Target, a nucleotidyltransferase domain-containing protein from Mesorhizobium: MFPPMHVPPAMRLRVPAEIKPLIDEIRVRLNPDSIWLFGSRARGDHRPDSDWDILVALPDDSEADLLDPLIGWSIQHDVGIPATILSTTSSALAASWDSRNTIAYDIARNGRRLDV

Starting nanobody: QVQLQESGGGLVMTGGSLRLSCAVSGRTFSLYIVAWFRQAPGKEREFVSGMLWGSGTAYSADSVKDRFTISRDKTKNTVYLQMNSLKPEDTAVYYCAASGPGTLLDIDDESGYAYWGQGTQVTVSS

Structure prediction before any mutation:
Amino acid sequence: MFPPMHVPPAMRLRVPAEIKPLIDEIRVRLNPDSIWLFGSRARGDHRPDSDWDILVALPDDSEADLLDPLIGWSIQHDVGIPATILSTTSSALAASWDSRNTIAYDIARNGRRLDV
Amino acid sequence: QVQLQESGGGLVMTGGSLRLSCAVSGRTFSLYIVAWFRQAPGKEREFVSGMLWGSGTAYSADSVKDRFTISRDKTKNTVYLQMNSLKPEDTAVYYCAASGPGTLLDIDDESGYAYWGQGTQVTVSS
Repeated sequence: MFPPMHVPPAMRLRVPAEIKPLIDEIRVRLNPDSIWLFGSRARGDHRPDSDWDILVALPDDSEADLLDPLIGWSIQHDVGIPATILSTTSSALAASWDSRNTIAYDIARNGRRLDV
Repeated sequence: QVQLQESGGGLVMTGGSLRLSCAVSGRTFSLYIVAWFRQAPGKEREFVSGMLWGSGTAYSADSVKDRFTISRDKTKNTVYLQMNSLKPEDTAVYYCAASGPGTLLDIDDESGYAYWGQGTQVTVSS
């Protein structure tokens, strides 16, 4: 079992050009340990107008209010790129990695870690 | 804040189908994740199916994923649960829920949902 920080190269993805402004703003506002693409765009079965599904893993010592989903909403709103941006801690992502019925489980199977 | 109201429950025969609706009102622009939970008599409430409101990406419990489908209509602010091939063990009160503040990495964790409907009864007879 590979932990989220030590994923194989096949799970890594260069940040797509069309979402670079979104990813740049995530990095500025949230200072993440890792950023993950999941959902239809990670699987490759998306429609052209599909939202981007993004999970942001924050350092474990981050302020708890950075986990508020309104921050992710405001980032996509301010940048103008429709996306669902969810935040968690790196340890919470790892703890759920093998737990069925979690977003982490889906990411571990179908997700892509963005190379930032 | 968000208010949720379920409808569409009722009595149905084994093998039948039913579609539940959940009308969402209030500050719907802040919705991120919506889900259905259920509680059978004498049991703890359990996750059925959930989805990301924006993208429509859906997740379902293994026990229902081949039979139940969550969907939503953003123009009507309504969440649906299509239930096919119903079994007596699907008998429960079904609740619609929407995400509250904080991380919802575990979409099946009811503690992450701040807004709940009052529930609608589904009864599946033999």

The site combined target strands (including D53 and T84 to T88), helices (including P69, A92, S96, I103 and D106) and loops (including F38 and R100 to T102). In the nanobody's CDR2, S55 and T57 hydrogen-bonded to target D53, L52 packed beside them, and Y59 hydrogen-bonded to target D106. CDR3 ran from target S87 to I103, Y32 of CDR1 rested on target P69, and framework D62 formed a salt bridge with target R100.

Residues are numbered sequentially along each chain, with no antibody scheme. All structures and effects on binding were computed, and none has been tested experimentally.

## Mutant 1: S55Y

S55Y was predicted to be severely damaging compared with the starting design, the initial running best. The CDR2 serine had hydrogen-bonded to target D53, whereas the mutant could not be docked reliably. Tyrosine also has a hydroxyl, but carries it at the end of a large ring, probably too far out to make the same bond.

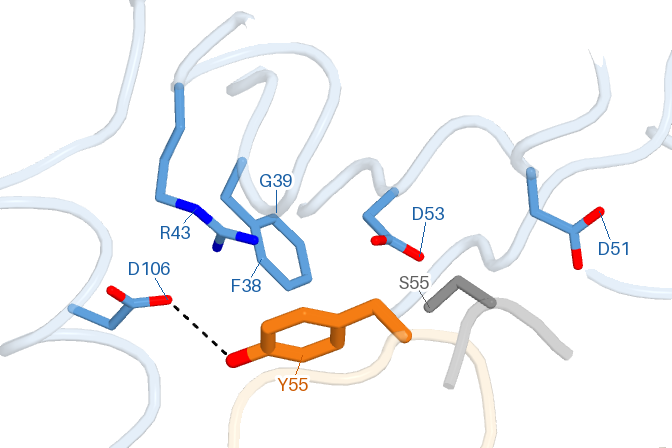
S55Y near target D51 and D53, with the old side chain gray, the new one orange and target residues blue. Here and below, any dashes link polar atoms that lie close in one sampled model; the text counts only contacts that most of the models share.

## Mutant 2: P101W and T103G

With P101W and T103G, both in CDR3, predicted affinity decreased. Tryptophan only grazed target P69, as proline had, so its bulk bought nothing. T103 had packed on target S87 and T88 and hydrogen-bonded to the S87 backbone; glycine made a backbone bond to S87 but had no side chain to pack. Binder L52 also lost target T84, and Y59 lost target I103. Thinner packing may explain the drop, though neither change was tested alone.

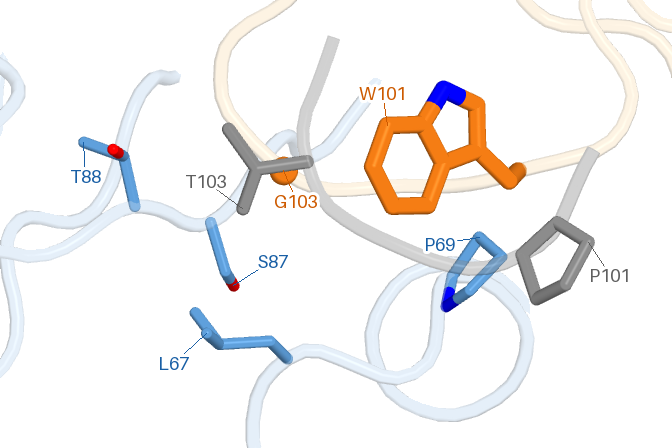
P101W and T103G with target L67, P69, S87 and T88.

## Mutant 3: L52R

The L52R mutant ranked far lower and had no dependable binding pose. In CDR2, leucine had packed against target F38, D53 and T84. Arginine might seem a good partner for D53, but this spot probably suits a compact hydrophobic group better than a long, charged one that is costly to strip of water.

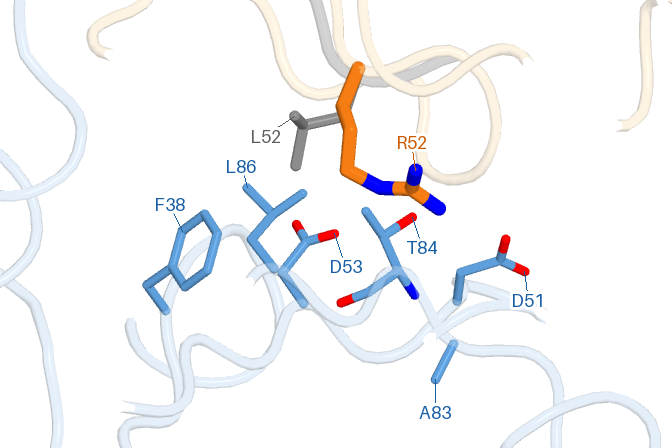
L52R laid onto the earlier design's pose, near target F38, D53, T84 and L86.

## Mutant 4: S30N and S55E

Together, S30N and S55E were predicted to be strongly deleterious, and the model found no convincing complex. S30 in CDR1 had no consistent target contact, so suspicion falls on position 55, although the pair was not separated. Glutamate would replace a hydrogen-bond donor with a negative charge next to target D51 and D53.

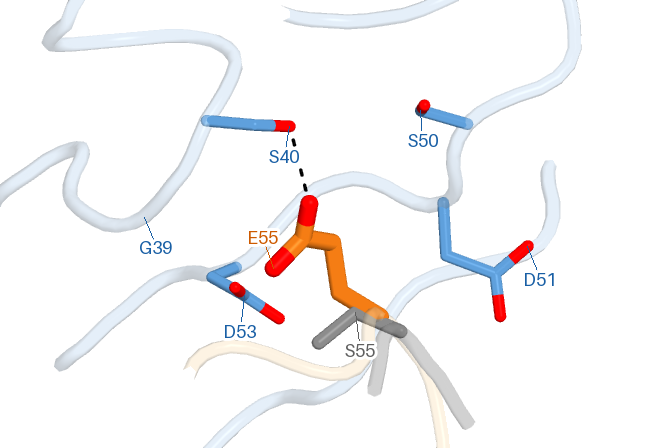
S55E beside target S50, D51 and D53.

## Mutant 5: I107L

I107L was predicted to be advantageous. The CDR3 isoleucine had only brushed target N101. With leucine, the backbone hydrogen-bonded to that of N101, and the residue packed on target T102 and I103, although binder L52 lost its contact with target T84. Leucine branches one carbon farther from the backbone, which may have let the loop settle closer to the target. This mutant became the running best.

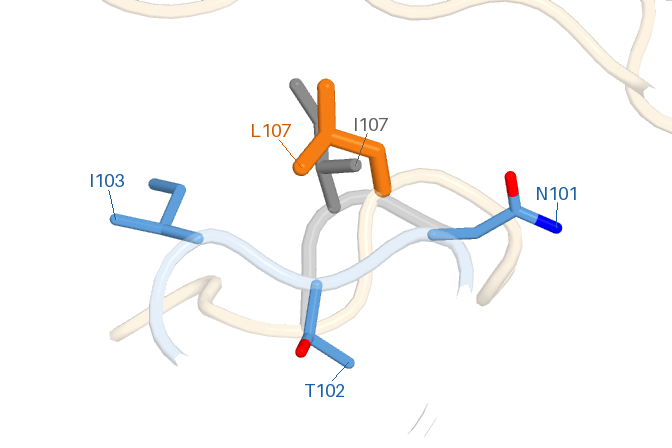
I107L against target N101, T102 and I103.

## Mutant 6: T57Y

Predicted affinity fell with T57Y. The CDR2 threonine had hydrogen-bonded to target D53; tyrosine instead packed on target D106, and the nanobody shifted. In the new pose, binder L52, Y59 and P101 gained packing on target I103, N101 and P69, respectively. However, L52 left target D53, and the hydrogen bonds from S55 to D53 and from Y59 to target D106 disappeared. The new packing apparently could not make up for the disrupted polar network.

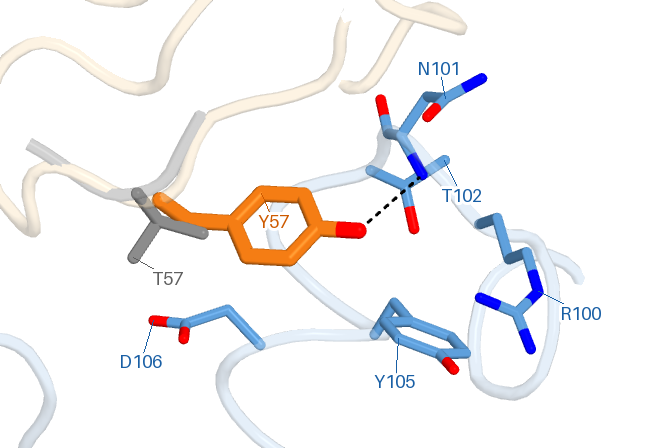
T57Y with the old binder laid onto the new pose, near target N101, Y105 and D106.

## Mutant 7: G54H and S55H

The combination of G54H and S55H ranked much lower. G54 had lain in slight contact with target D51 and T84, next to the bond between S55 and target D53. No trustworthy pose emerged with the histidines. Two rings probably crowded this part of CDR2, and losing glycine may also have strained the turn.

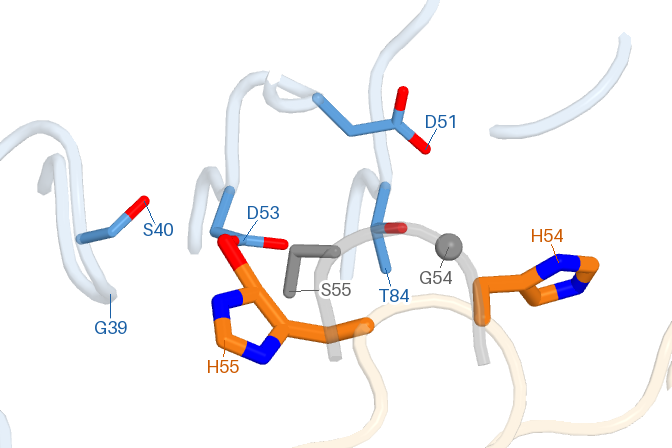
G54H and S55H near target D51, D53 and T84.

## Mutant 8: S55H and T57I

Pairing S55H with T57I was predicted to be highly damaging, leaving the binding mode unresolved. Both original residues had offered hydroxyls to target D53. Isoleucine is branched like threonine but cannot donate a side-chain hydrogen bond, and histidine is much larger than serine. D53 plausibly lost its partners, but the share due to each change is unknown.

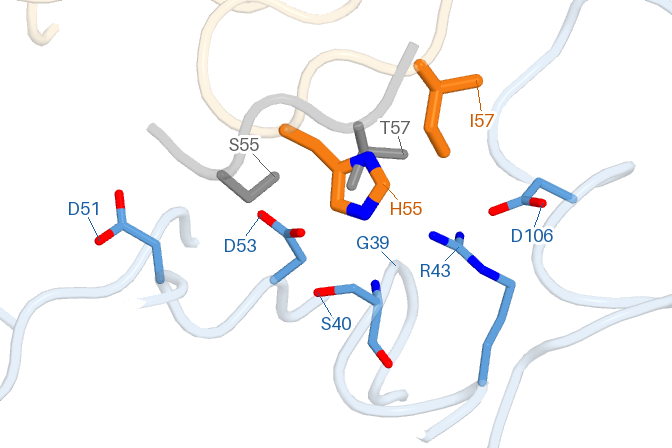
S55H and T57I near target D51, D53 and D106.

## Mutant 9: Y59T

Y59T sharply decreased predicted affinity. The CDR2 tyrosine had both packed on and hydrogen-bonded to target D106, while threonine made only a glancing contact with target N101. Keeping a hydroxyl was not enough, presumably because the ring was needed to carry it to the carboxylate and fill the intervening space.

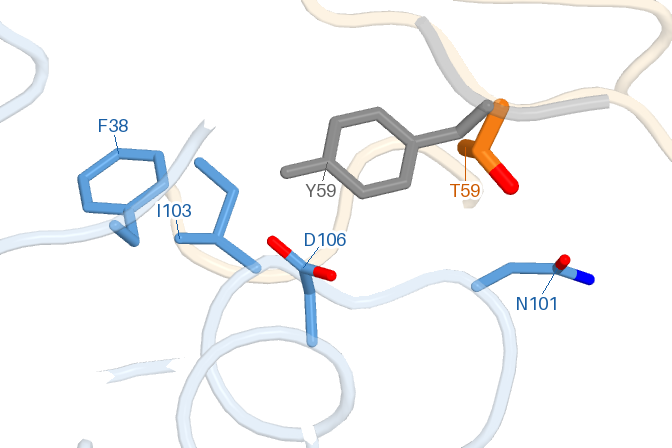
Y59T with target N101, I103 and D106.

## Mutant 10: P101R and L107I

The mutant carrying P101R and L107I ranked lower. Arginine formed a salt bridge with target D68, where proline had merely skimmed target P69. Isoleucine kept the backbone bond to target N101 but lost leucine's packing on target T102 and I103, and binder L52 lost contact with target D53. Since L107I reversed an earlier gain, it may have outweighed any benefit from the salt bridge. The running best kept P101 and L107.

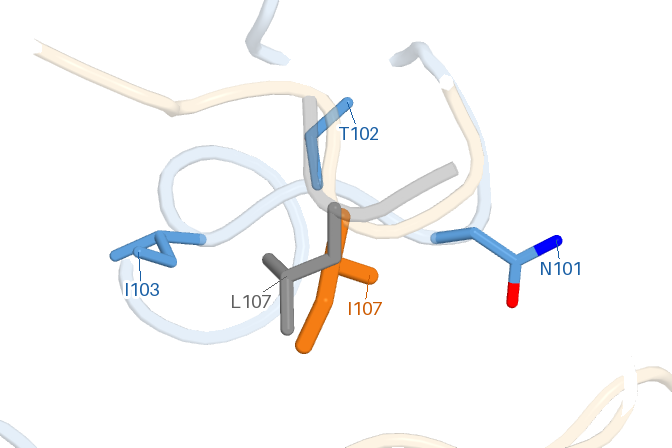
L107I beside target N101, T102 and I103.

## Mutant 11: S55N

S55N was predicted to be very deleterious, with no credible pose to replace the one in which serine bonded to target D53. Asparagine is polar, can donate hydrogen bonds and is only modestly larger. Taken with the tyrosine, glutamate and histidine mutants, this suggests that the position depended on serine's small size and exact hydroxyl placement.

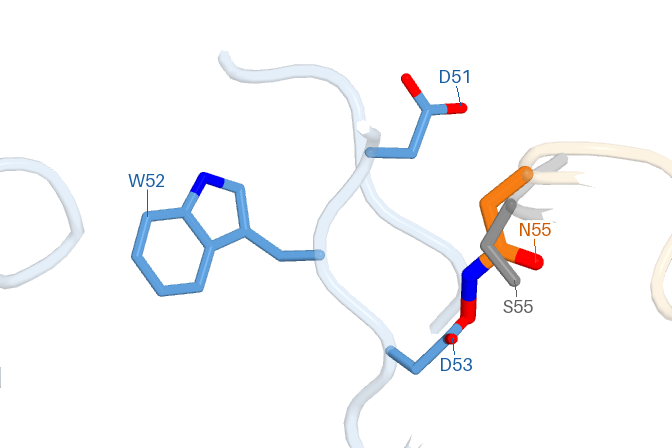
S55N near target D51, W52 and D53.

## Mutant 12: Y32D

Y32D in CDR1 was predicted to be neutral. Tyrosine had packed on target P69, and aspartate touched both P69 and L86. Binder L52 traded target D53 for T84, and S55 gained a hydrogen bond with T84 involving the backbone. These adjustments may have offset the loss of the ring; in any case, tyrosine appeared dispensable here. The change was not carried forward.

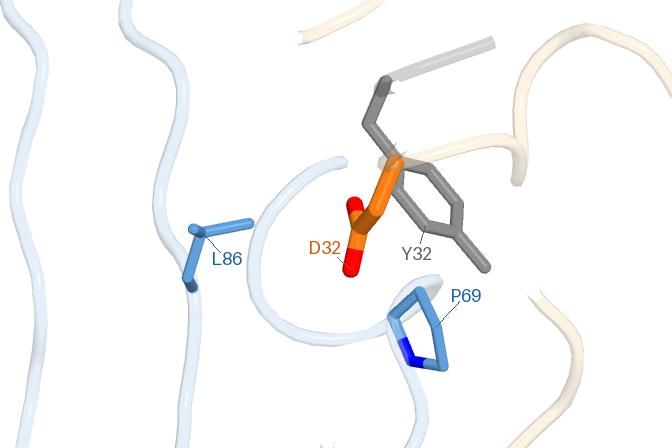
Y32D with target P69 and L86.

## Mutant 13: Y59R

Y59R ranked far below the running best. Arginine could in principle form a salt bridge with target D106, tyrosine's hydrogen-bond partner, yet the mutant could not be placed on the target with any certainty. As with threonine, the likely problem was the loss of a rigid ring that both packed and positioned a donor.

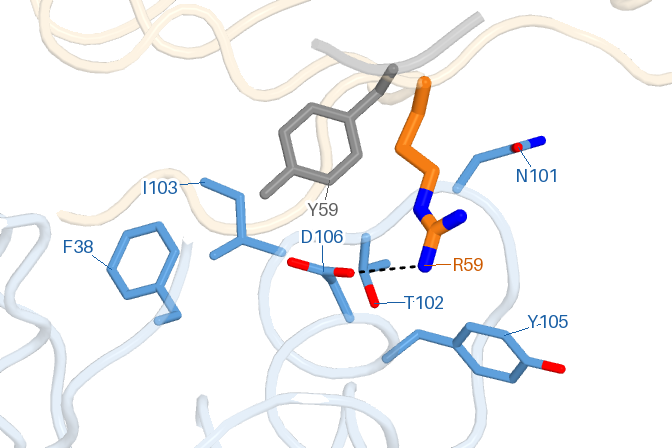
Y59R near target F38, I103, Y105 and D106.

## Mutant 14: Y32F

Predicted affinity increased greatly with Y32F. Tyrosine had packed only on target P69, whereas phenylalanine also reached L70 and W73 on the same helix. Elsewhere, binder L52 regained target T84, and L105 picked up target L55. Removing the hydroxyl probably let the ring settle into this hydrophobic patch, which neither tyrosine nor aspartate had fully engaged. The running best now carried Y32F and I107L.

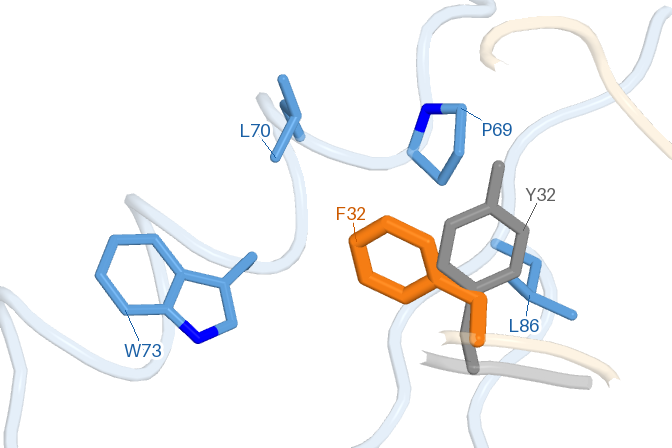
Y32F against target P69, L70, W73 and L86.

## Mutant 15: L107V

L107V was predicted to be strongly damaging. Local contacts did not explain this, since valine kept the backbone bond to target N101 and the packing on target I103. The differences lay farther away: binder F32 moved from target L70 and W73 to T84 and L86, and L105 lost target L55. Valine, like isoleucine, branches right next to the backbone, and may have altered how CDR3 seated the whole nanobody.

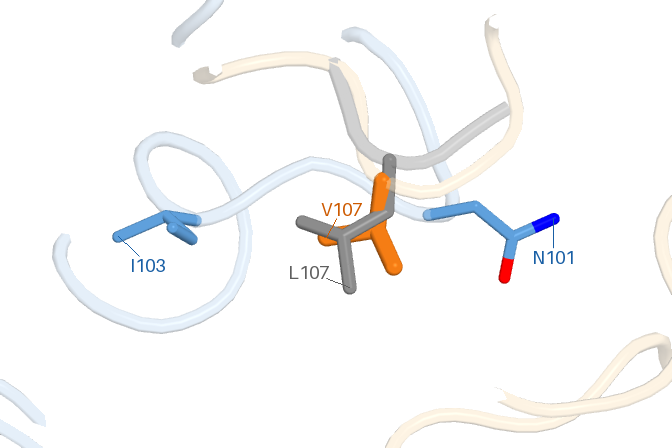
L107V with target N101 and I103.

## Mutant 16: P101R and S111A

P101R with S111A was predicted to be beneficial, and both were kept. In place of proline's faint contact with target P69, arginine packed on target D68 and L70 and formed a salt bridge with D68. Neither serine nor alanine at CDR3 position 111 contacted the target consistently. Arginine is thus the likelier contributor, this time alongside L107 and F32, but an indirect effect of alanine cannot be excluded.

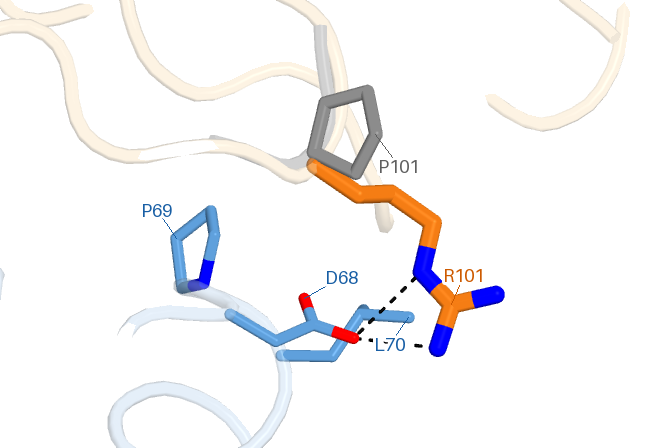
P101R with target D68, P69 and L70.

## The resulting design

The overall best was mutant 16, carrying Y32F, P101R, I107L and S111A. It ranked far higher than the start, and its interface was predicted with confidence.

Final nanobody: QVQLQESGGGLVMTGGSLRLSCAVSGRTFSLFIVAWFRQAPGKEREFVSGMLWGSGTAYSADSVKDRFTISRDKTKNTVYLQMNSLKPEDTAVYYCAASGRGTLLDLDDEAGYAYWGQGTQVTVSS

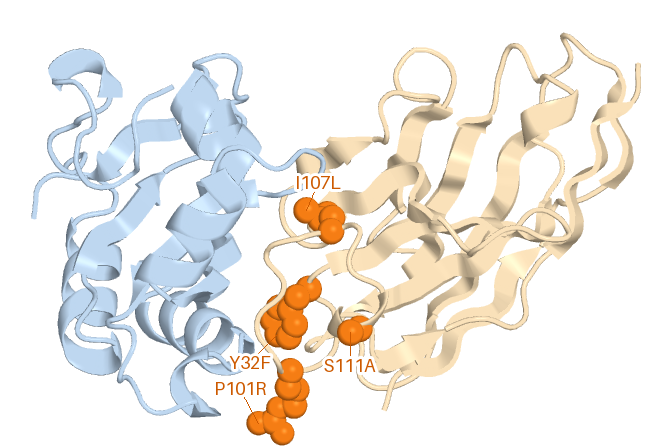
The final complex, with the target pale blue, the binder pale orange and side chains that differ from the start as orange spheres.

## What this target wants

In CDR2, the predictions favored small hydroxyl side chains, S55 and T57, facing target D53. They also favored hydrophobic L52 on target F38, T84 and L86, and Y59 reaching target D106. Every mutant that altered these positions ranked lower, so extra bulk near D53 is best avoided, as is swapping L52 or Y59 for arginine just because an aspartate lies nearby.

The predicted gains came in CDR1 and CDR3. Position 32 favored a nonpolar aromatic ring against target P69, L70 and W73. Position 107 favored leucine over isoleucine or valine, with its backbone bonded to target N101 and its side chain on target I103. Neighboring L105 and D106 of the binder, never varied, supplied hydrophobic packing and a hydrogen bond to target S96. Arginine at 101 appeared to suit target D68, though that preference was seen only in combination with other changes.